Scientist: The target is the putative protein YbeM from Escherichia coli.

Target sequence: MMTTILTIHVPSTPGRAWNMLVALQAGNIVARYAKLHLYDAFAIQESRRVDAGNEIAPLLEVEGMKVGLMTCYDLRFPELALAQALQGAEILVLPAAWVRGPLKEHHWSTLLAARALDTTCYMVAAGECGNKNIGQSRIIDPFGVTIAAASEMPALIMAEVTPERVRQVRAQLPVLNNRRFAPPQLL

Starting binder: MLVFAISKDKDGKIIFAAINAPLKPEQIIKLEKFIEELDRKGYEKLSPEDILKVLDEKFKEVLNE

Structure prediction before any mutation:
């Protein structure tokens, strides 16, 4: 069975939309996630035309592995990844159009590895490339190791993910169990 | 932006793939329809690696349109 994860803009009110992540299996929508953190930074204001989501999406299941859903700017907010990991996520997926700007490739690289490590999850980041966006899609394992990567040029990247790797890493690095703060709560 | 997950067998082997590309909405729709067709027609005789090869070929075709 194949699972497809993509983002679309879904009309809400005239001139406005949700930035919606959709997961498909066998032609059926099996998950939806409206982007929680709208890109209001670097002189851009996504919230002018996009409505923010108001829920952390339920985890998507792929052959018994639990998948947390994130979109682009969400990467800068560690609480979303952590909340999903505490709900049992083993894989985080992040479709993104990461816009070029000062040090933005460094931010992308740093934050992707940090989110994988902070949650001991795989990170699957699909970055749009081109004149406006940095590309550099990556698959990172639960120990923060990049196991597949693209350049700024068009490419398809891939890696095998296993629940065994997640369990092995979490046995050595049980950060989710060693926490001293309450789980994050959505405002 | 497009992510796939492919799971063909019951041994827990799962492959994730990510598209690194400047795809227009109509190109994303073509790829998604191709994936649905591939899934519906059955790919049980193809290895996960061969499925990814077929997807990579379609991706390159769509990108050049």
């Amino acid at each position: 069975m194949m699972t497809t994860i993509l983002t679309i803009h879904v009309p809400s009110t005239p001139g406005r939309a949700w930035n919606m992540l959709v997961a498909l299996q066998a032609g059926n929508i099996v998950a939806r996630y409206a982007k929680l953190h709208l890109y209001d930074a670097f002189a851009i204001q996504e919230s002018r035309r996009v409505d923010a989501g108001n829920e952390i999406a339920p985890l998507l299941e792929v052959e018994g592995m639990k998948v947390g859903l994130m979109t682009c700017y969400d990467l800068r907010f560690p609480e979303l990844a952590l909340a999903q990991a505490l709900q049992g996520a083993e894989i985080l997926v992040l479709p993104a159009a990461w816009v070029r700007g000062p040090l933005k490739e460094h931010h992308w690289s740093t934050l992707l590895a940090a989110r994988a490590l902070d949650t001991t999850c795989y990170m699957v980041a699909a970055g749009e490339c081109g004149n406006k966006n940095i590309g550099q899609s990556r698959i990172i394992d639960p120990f923060g190791v990049t196991i597949a990567a693209a350049s700024e040029m068009p490419a398809l990247i891939m890696a095998e993910v296993t629940p065994e790797r997640v369990r092995q890493v979490r046995a050595q690095l049980p950060v989710l169990n060693n926490r001293r703060f309450a789980p994050p709560q959505l405002l | 932006m497009l992510v796939f997950a492919i799971s063909k067998d019951k041994d827990g082997k799962i492959i994730f793939a990510a598209i690194n590309a400047p795809l227009k909405p109509e190109q994303i729709i073509k790829l998604e329809k191709f994936i649905e067709e591939l899934d519906r027609k059955g790919y049980e005789k193809l290895s996960p690696e061969d499925i990814l090869k077929v997807l990579d070929e379609k991706f390159k075709e769509v990108l050049n349109e």

Colleague: Each replacement's effect is inferred from modelling, so structures and outcomes alike are computed, not measured.

Scientist: What does N20Q, in the binder's second strand, do?

Colleague: It is predicted to bind worse than the starting design, which remains the reference. Binder Asn20 hydrogen bonds to the backbone of target Gln136, Ser137, Ser151 and Met153. Glutamine keeps those bonds but trades contact with target Ala150 for Cys129, and binder Met1 loses some packing. The longer side chain may fit these loops less comfortably.

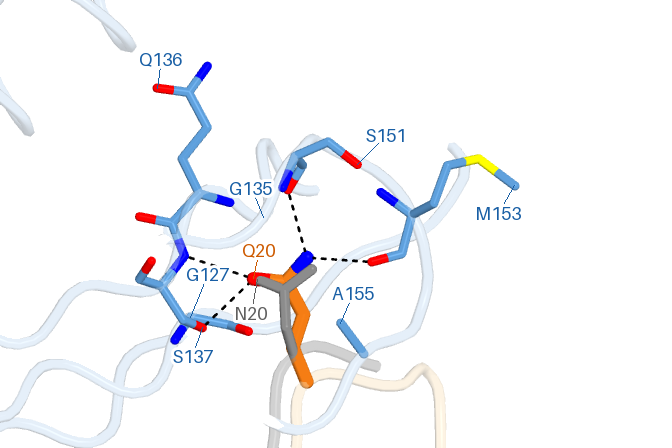
N20Q, with the old side chain gray, the new one orange, and target residues including Gln136, Ser137 and Met153 blue. Here and below, any dashes link polar atoms that lie close in one sampled model; the text goes by what most predictions agree on, which may be fewer bonds.

Scientist: And L52A/D56S, in the second helix?

Colleague: Predicted binding is about the same, so the reference stays. Alanine still reaches target Met158, as the leucine does, and serine, like the aspartate, only grazes target Leu156. Neither original side chain seems to contribute much.

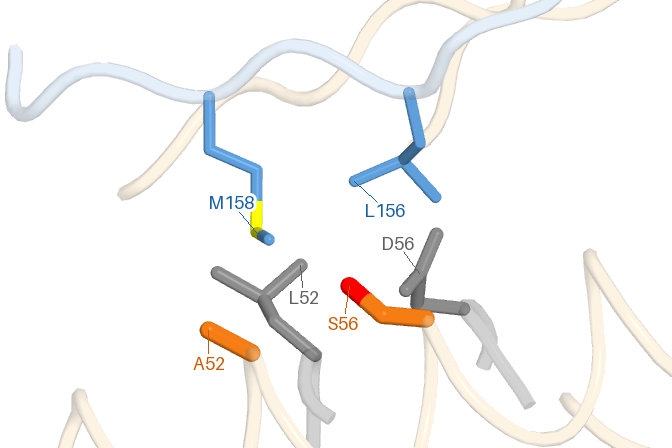
L52A/D56S beside target Leu156 and Met158.

Scientist: What about L2M/F4I/P22G, in the first strand and a loop?

Colleague: That candidate is predicted to bind far worse. The strand slips by a residue: binder Ile4 pairs with target Ile5, formerly the partner of binder Val3, and position 2 moves from target Thr4 and Leu6 toward Pro95. Binder Gly22 hydrogen bonds to target Glu128, whereas the proline lies against Cys129. Which replacement causes the slip is unclear.

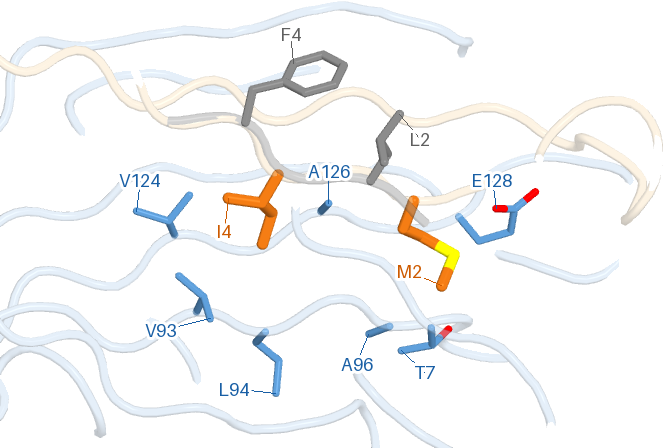
L2M/F4I with target Val93, Ala96, Val124 and Glu128.

Scientist: How does S7W/Y43M, in the first strand and the loop between the helices, compare?

Colleague: It is predicted to bind worse, with some doubt. Binder Ser7 hydrogen bonds to target Met1 and Glu63, and binder Tyr43 to the backbone of that same methionine. Both new side chains simply rest against target Met2, which may not make up for the lost bonds.

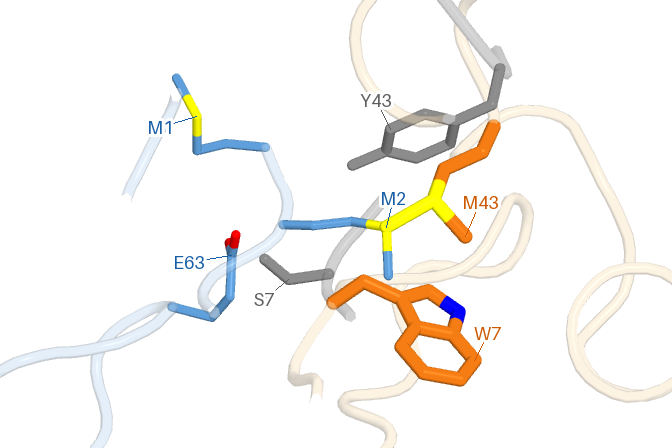
S7W/Y43M near target Met1, Met2 and Glu63.

Scientist: Take I19W/D56V, in the second strand and second helix.

Colleague: Far worse binding is predicted. Tryptophan keeps the isoleucine's contact with target Leu156, and position 56 stays peripheral, but the binder shifts, its Leu2 displacing its Met1 from target Pro95 and Ala96. The bulky ring might be responsible, though the local contacts don't explain the loss.

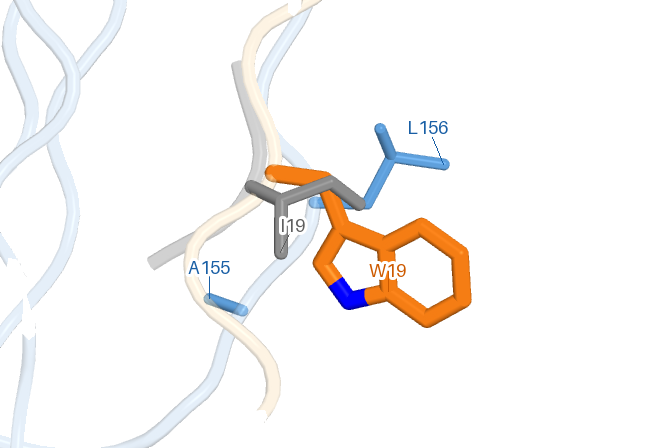
I19W beside target Ala155 and Leu156.

Scientist: And I15M/N20Y/L55Y, in those same two elements?

Colleague: This is predicted to bind far worse, and the binder cannot be placed reliably. Binder Ile15 and Leu55 only skim the target in the reference, whereas binder Asn20 holds a web of hydrogen bonds. A tyrosine ring probably cannot stand in for that small amide, although its effect isn't isolated.

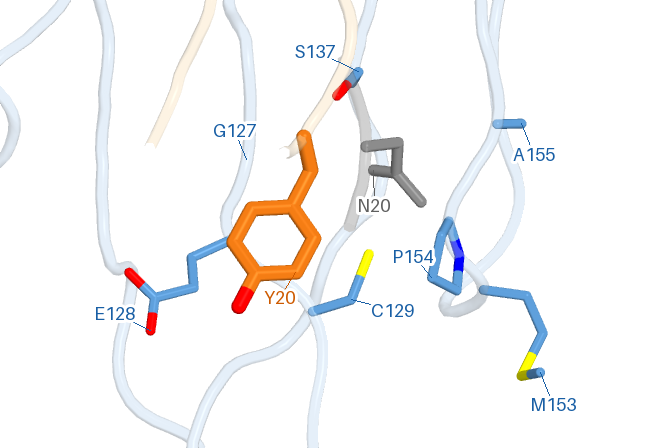
N20Y among target Cys129, Ser137, Met153 and Ala155.

Scientist: What happens with I35A, in the first helix?

Colleague: It is predicted to bind better and becomes the reference. Alanine touches target Met2, as isoleucine does, and the gains lie elsewhere: binder Ala21 forms a backbone hydrogen bond with target Cys129, while binder Ala17 and Asp56 settle against target Leu156. The smaller side chain may let the binder seat more closely.

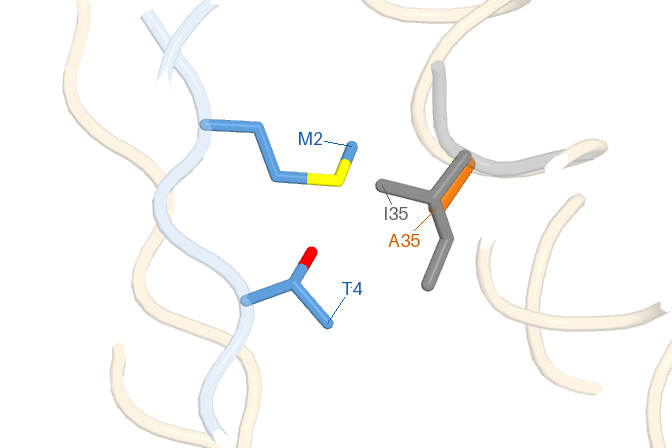
I35A next to target Met2 and Thr4.

Scientist: With that carried forward, how does I14R/F16Y/A17Q fare in the second strand?

Colleague: The prediction is for far worse binding, with no dependable arrangement of the complex. In the reference, binder Ile14 and Phe16 cover a hydrophobic surface including target Val62, Ile91, Val124 and Val161, and binder Ala17 meets target Leu156. Burying a charge or a hydroxyl there would plausibly be costly.

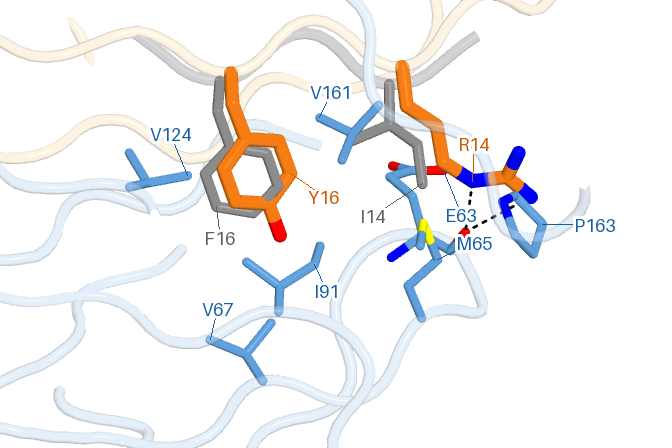
I14R/F16Y with target Met65, Ile91, Val124 and Val161.

Scientist: What of I14F/A21I/I28V, running from that strand into the first helix?

Colleague: It is also predicted to bind far worse, and its position on the target is uncertain. The replacements alter binder Ile14 against target Val62, binder Ala21 at target Cys129, and binder Ile28 against target Leu6. All remain hydrophobic, so shape or bulk is the likelier problem.

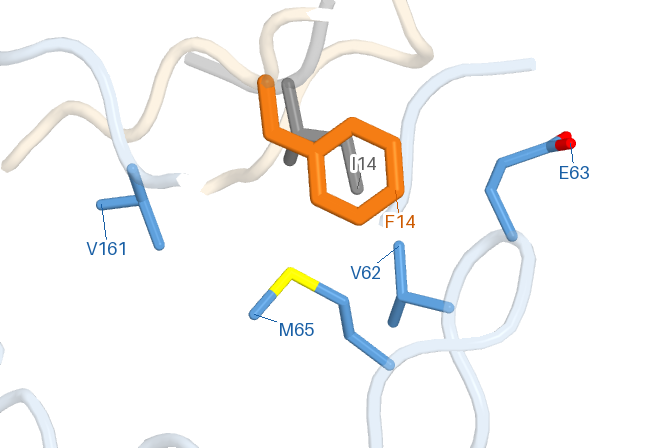
I14F beside target Val62, Glu63, Met65 and Val161.

Scientist: And F16W/N20F, both in the second strand?

Colleague: Modelled binding is far worse, with no trustworthy placement. Tryptophan may crowd the space that binder Phe16 fills near target Val124, and phenylalanine cannot make the side-chain hydrogen bonds of binder Asn20. Either could account for the result.

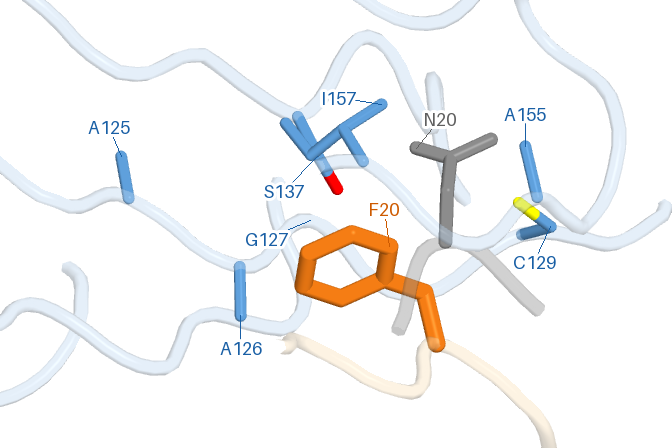
N20F among target Ala126, Cys129, Ser137 and Ala155.

Scientist: How about V3I/S7P/E36D, in the first strand and first helix?

Colleague: This candidate is predicted to bind better, and it takes over as the reference. Binder Ile3 keeps the valine's contacts with target Ile5, Val93 and Val124 and adds Ala126, perhaps filling the hydrophobic space more fully. Binder Pro7 gives up the serine's hydrogen bonds but lies against target Met1 and Glu63. Binder Asp36 hydrogen bonds to the backbone of target Gly27, which the glutamate merely touches. The credit can't be divided among them.

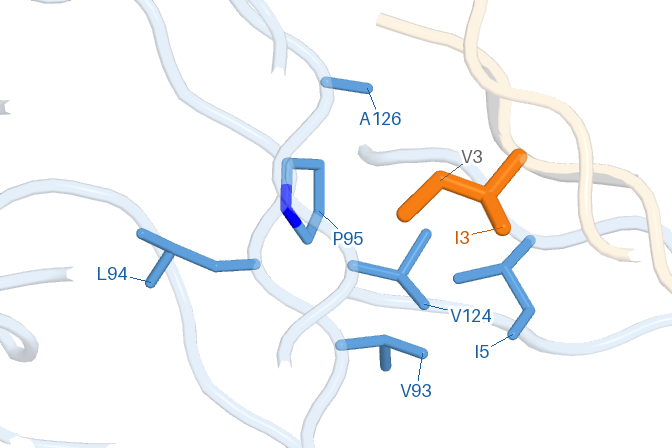
V3I with target Ile5, Val93, Val124 and Ala126.

Scientist: What does F16I/L52F do, in the second strand and second helix?

Colleague: Slightly better binding is predicted, so both replacements join the reference. Binder Ile16 keeps the backbone bond to target Ala159 and exchanges contact with Ile91 for Ile139. Binder Phe52 spans target Leu156 and Met158, where leucine reaches only Met158. The broader ring may cover that nonpolar patch better.

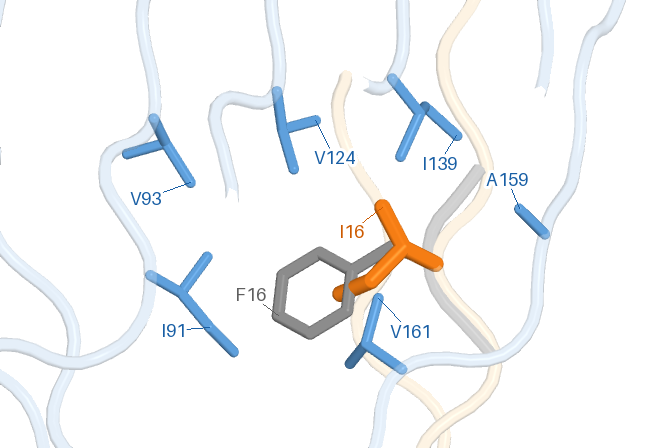
F16I among target Ile91, Val124, Ile139 and Val161.

Scientist: And E32I, in the first helix?

Colleague: Predicted binding hardly changes, and the reference stands. The glutamate lies against target Thr4 and Leu24, the isoleucine against Leu6 and Leu24. Meanwhile binder Leu2 and Ile28 lose target Leu6, so packing seems to be redistributed with little net gain.

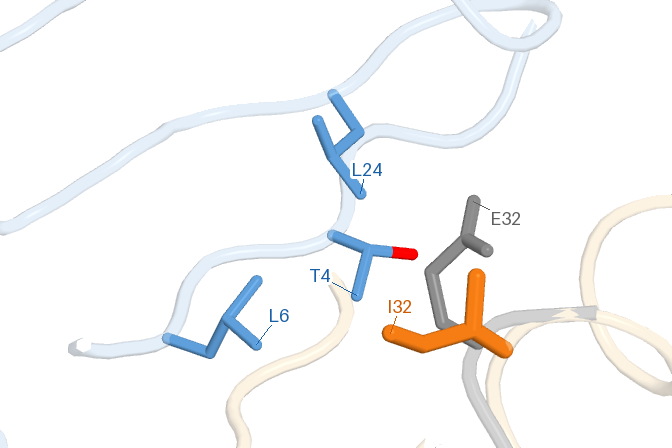
E32I near target Thr4, Leu6 and Leu24.

Scientist: What about A5L/I16F, one in each strand?

Colleague: It is predicted to bind about as well as the reference and isn't kept. Binder Leu5 adds packing against target Thr3 and Ile5 to the alanine's contact with Val62, while binder Phe16 returns from target Ile139 to Ile91. Binder Pro7 loses target Val62, so gains and losses may cancel.

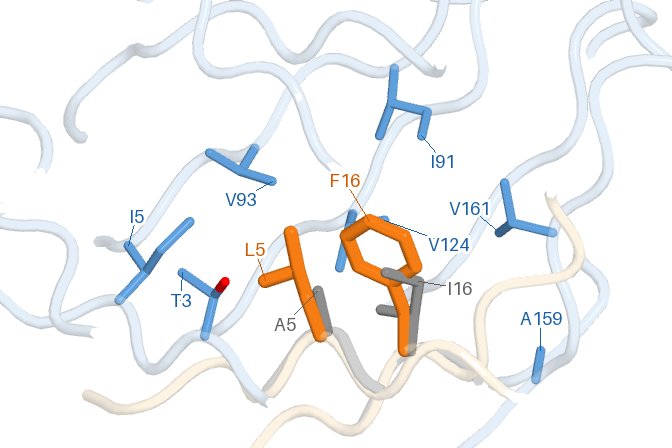
A5L/I16F with target Thr3, Ile5, Ile91 and Val124.

Scientist: And A5L/F52L, pairing that first-strand replacement with one in the second helix?

Colleague: That combination is predicted to bind worse. Binder Leu5 again reaches target Ile5, but binder Leu52 loses target Leu156 and only brushes Met158. Since A5L is tolerated in the previous candidate, losing the ring is the more likely cause.

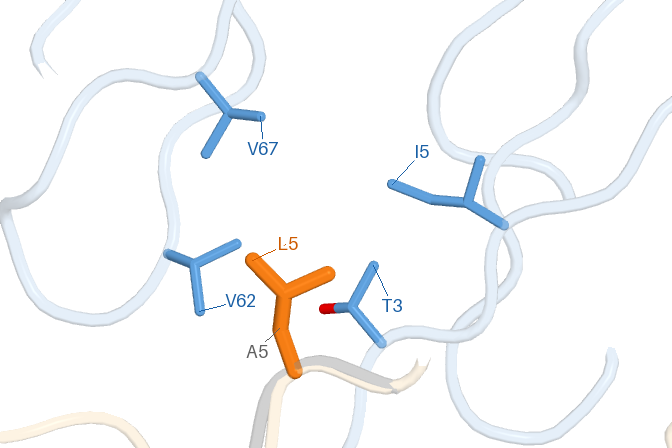
A5L beside target Thr3, Ile5, Val62 and Val67.

Scientist: How does L2G/I16F/D56S do, across both strands and the second helix?

Colleague: Its predicted binding is worse. Glycine removes the side chain that binder Leu2 rests on target Leu6, and it generally makes strands floppier. Binder Phe16 again swaps target Ile139 for Ile91, and position 56 stays marginal. I16F and D56S each appear in neutral candidates, which points toward L2G without proving it.

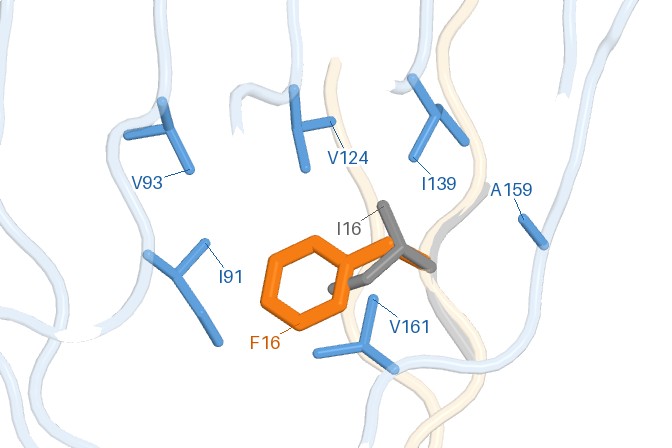
I16F among target Ile91, Val124, Ile139 and Val161.

Scientist: Consider A18F/A35W, in the second strand and first helix.

Colleague: It is predicted to bind far worse. Binder Ala18 tucks against target Ala126 and pairs with the backbone of Ile157; phenylalanine loses both and scarcely reaches target Ala155. Binder Trp35 engages target Met2 and Thr4 more than alanine does, but the binder moves and its Ile3 unpairs from target Ile5. One or both sites probably lack room for a ring.

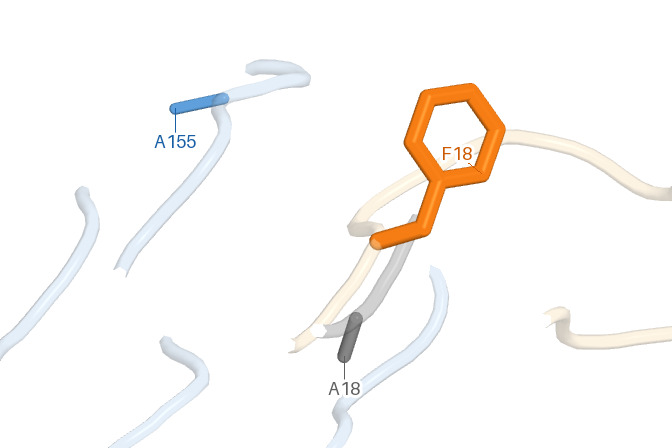
A18F near target Ala155, with the old binder laid onto the new pose.

Scientist: And A5L/I14P, one in each strand?

Colleague: Predicted binding is essentially unchanged, so the reference holds. Binder Leu5 keeps the alanine's contact with target Val62 and extends to Thr3, Ile5 and Val67. Binder Pro14 loses the isoleucine's contact with target Val62 but keeps Met65 and the backbone bond to Val161. The larger residue may compensate for the smaller one.

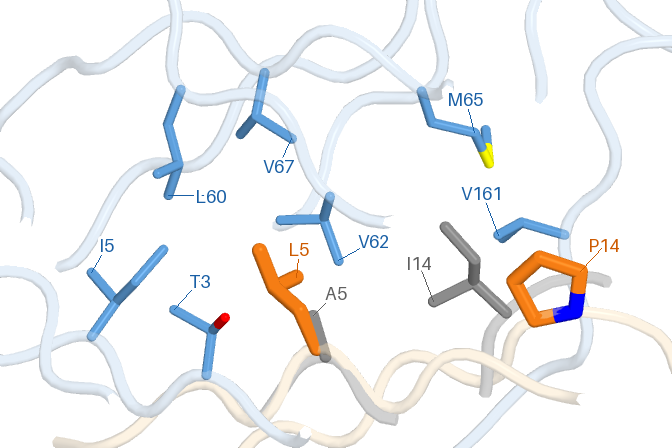
A5L/I14P with target Thr3, Ile5, Val62, Met65, Val67 and Val161.

Scientist: What does I3Q do, in the first strand?

Colleague: On its own, it makes predicted binding far worse. Binder Gln3 leaves the isoleucine's partners, target Val93, Val124 and Ala126, for target Met2 and Thr4, and the backbone bond to target Ile5 disappears. A polar amide presumably suits that hydrophobic pocket poorly, where valine and isoleucine both fit.

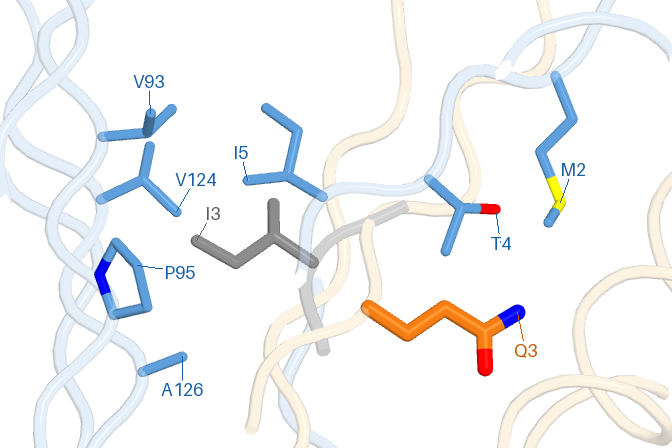
I3Q with target Met2, Thr4, Ile5, Val93 and Val124.

Scientist: What is the best design overall?

Colleague: It carries V3I/S7P/F16I/I35A/E36D/L52F and is predicted to bind far better than the start. Its sequence is: MLIFAIPKDKDGKIIIAAINAPLKPEQIIKLEKFADELDRKGYEKLSPEDIFKVLDEKFKEVLNE

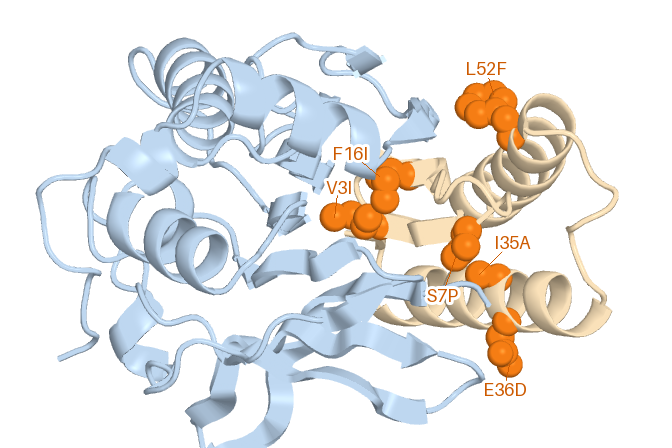
The final complex, with the target pale blue, the binder pale orange and side chains that differ from the start as orange spheres.

Scientist: So what does this target want from a binder?

Colleague: The predictions favor two binder strands pairing with the target's backbone, one along target Thr3 and Ile5, the other from target Ala155 to Val161. On the binder, they favor hydrophobic side chains at 3, 14 and 16, alanine at 18 and 35, asparagine at 20 for its hydrogen bonds, and probably phenylalanine at 52. They disfavor a polar residue at 3, a longer amide at 20, and combinations that put aromatic rings at 14, 18, 19 or 20 or push the first strand out of register.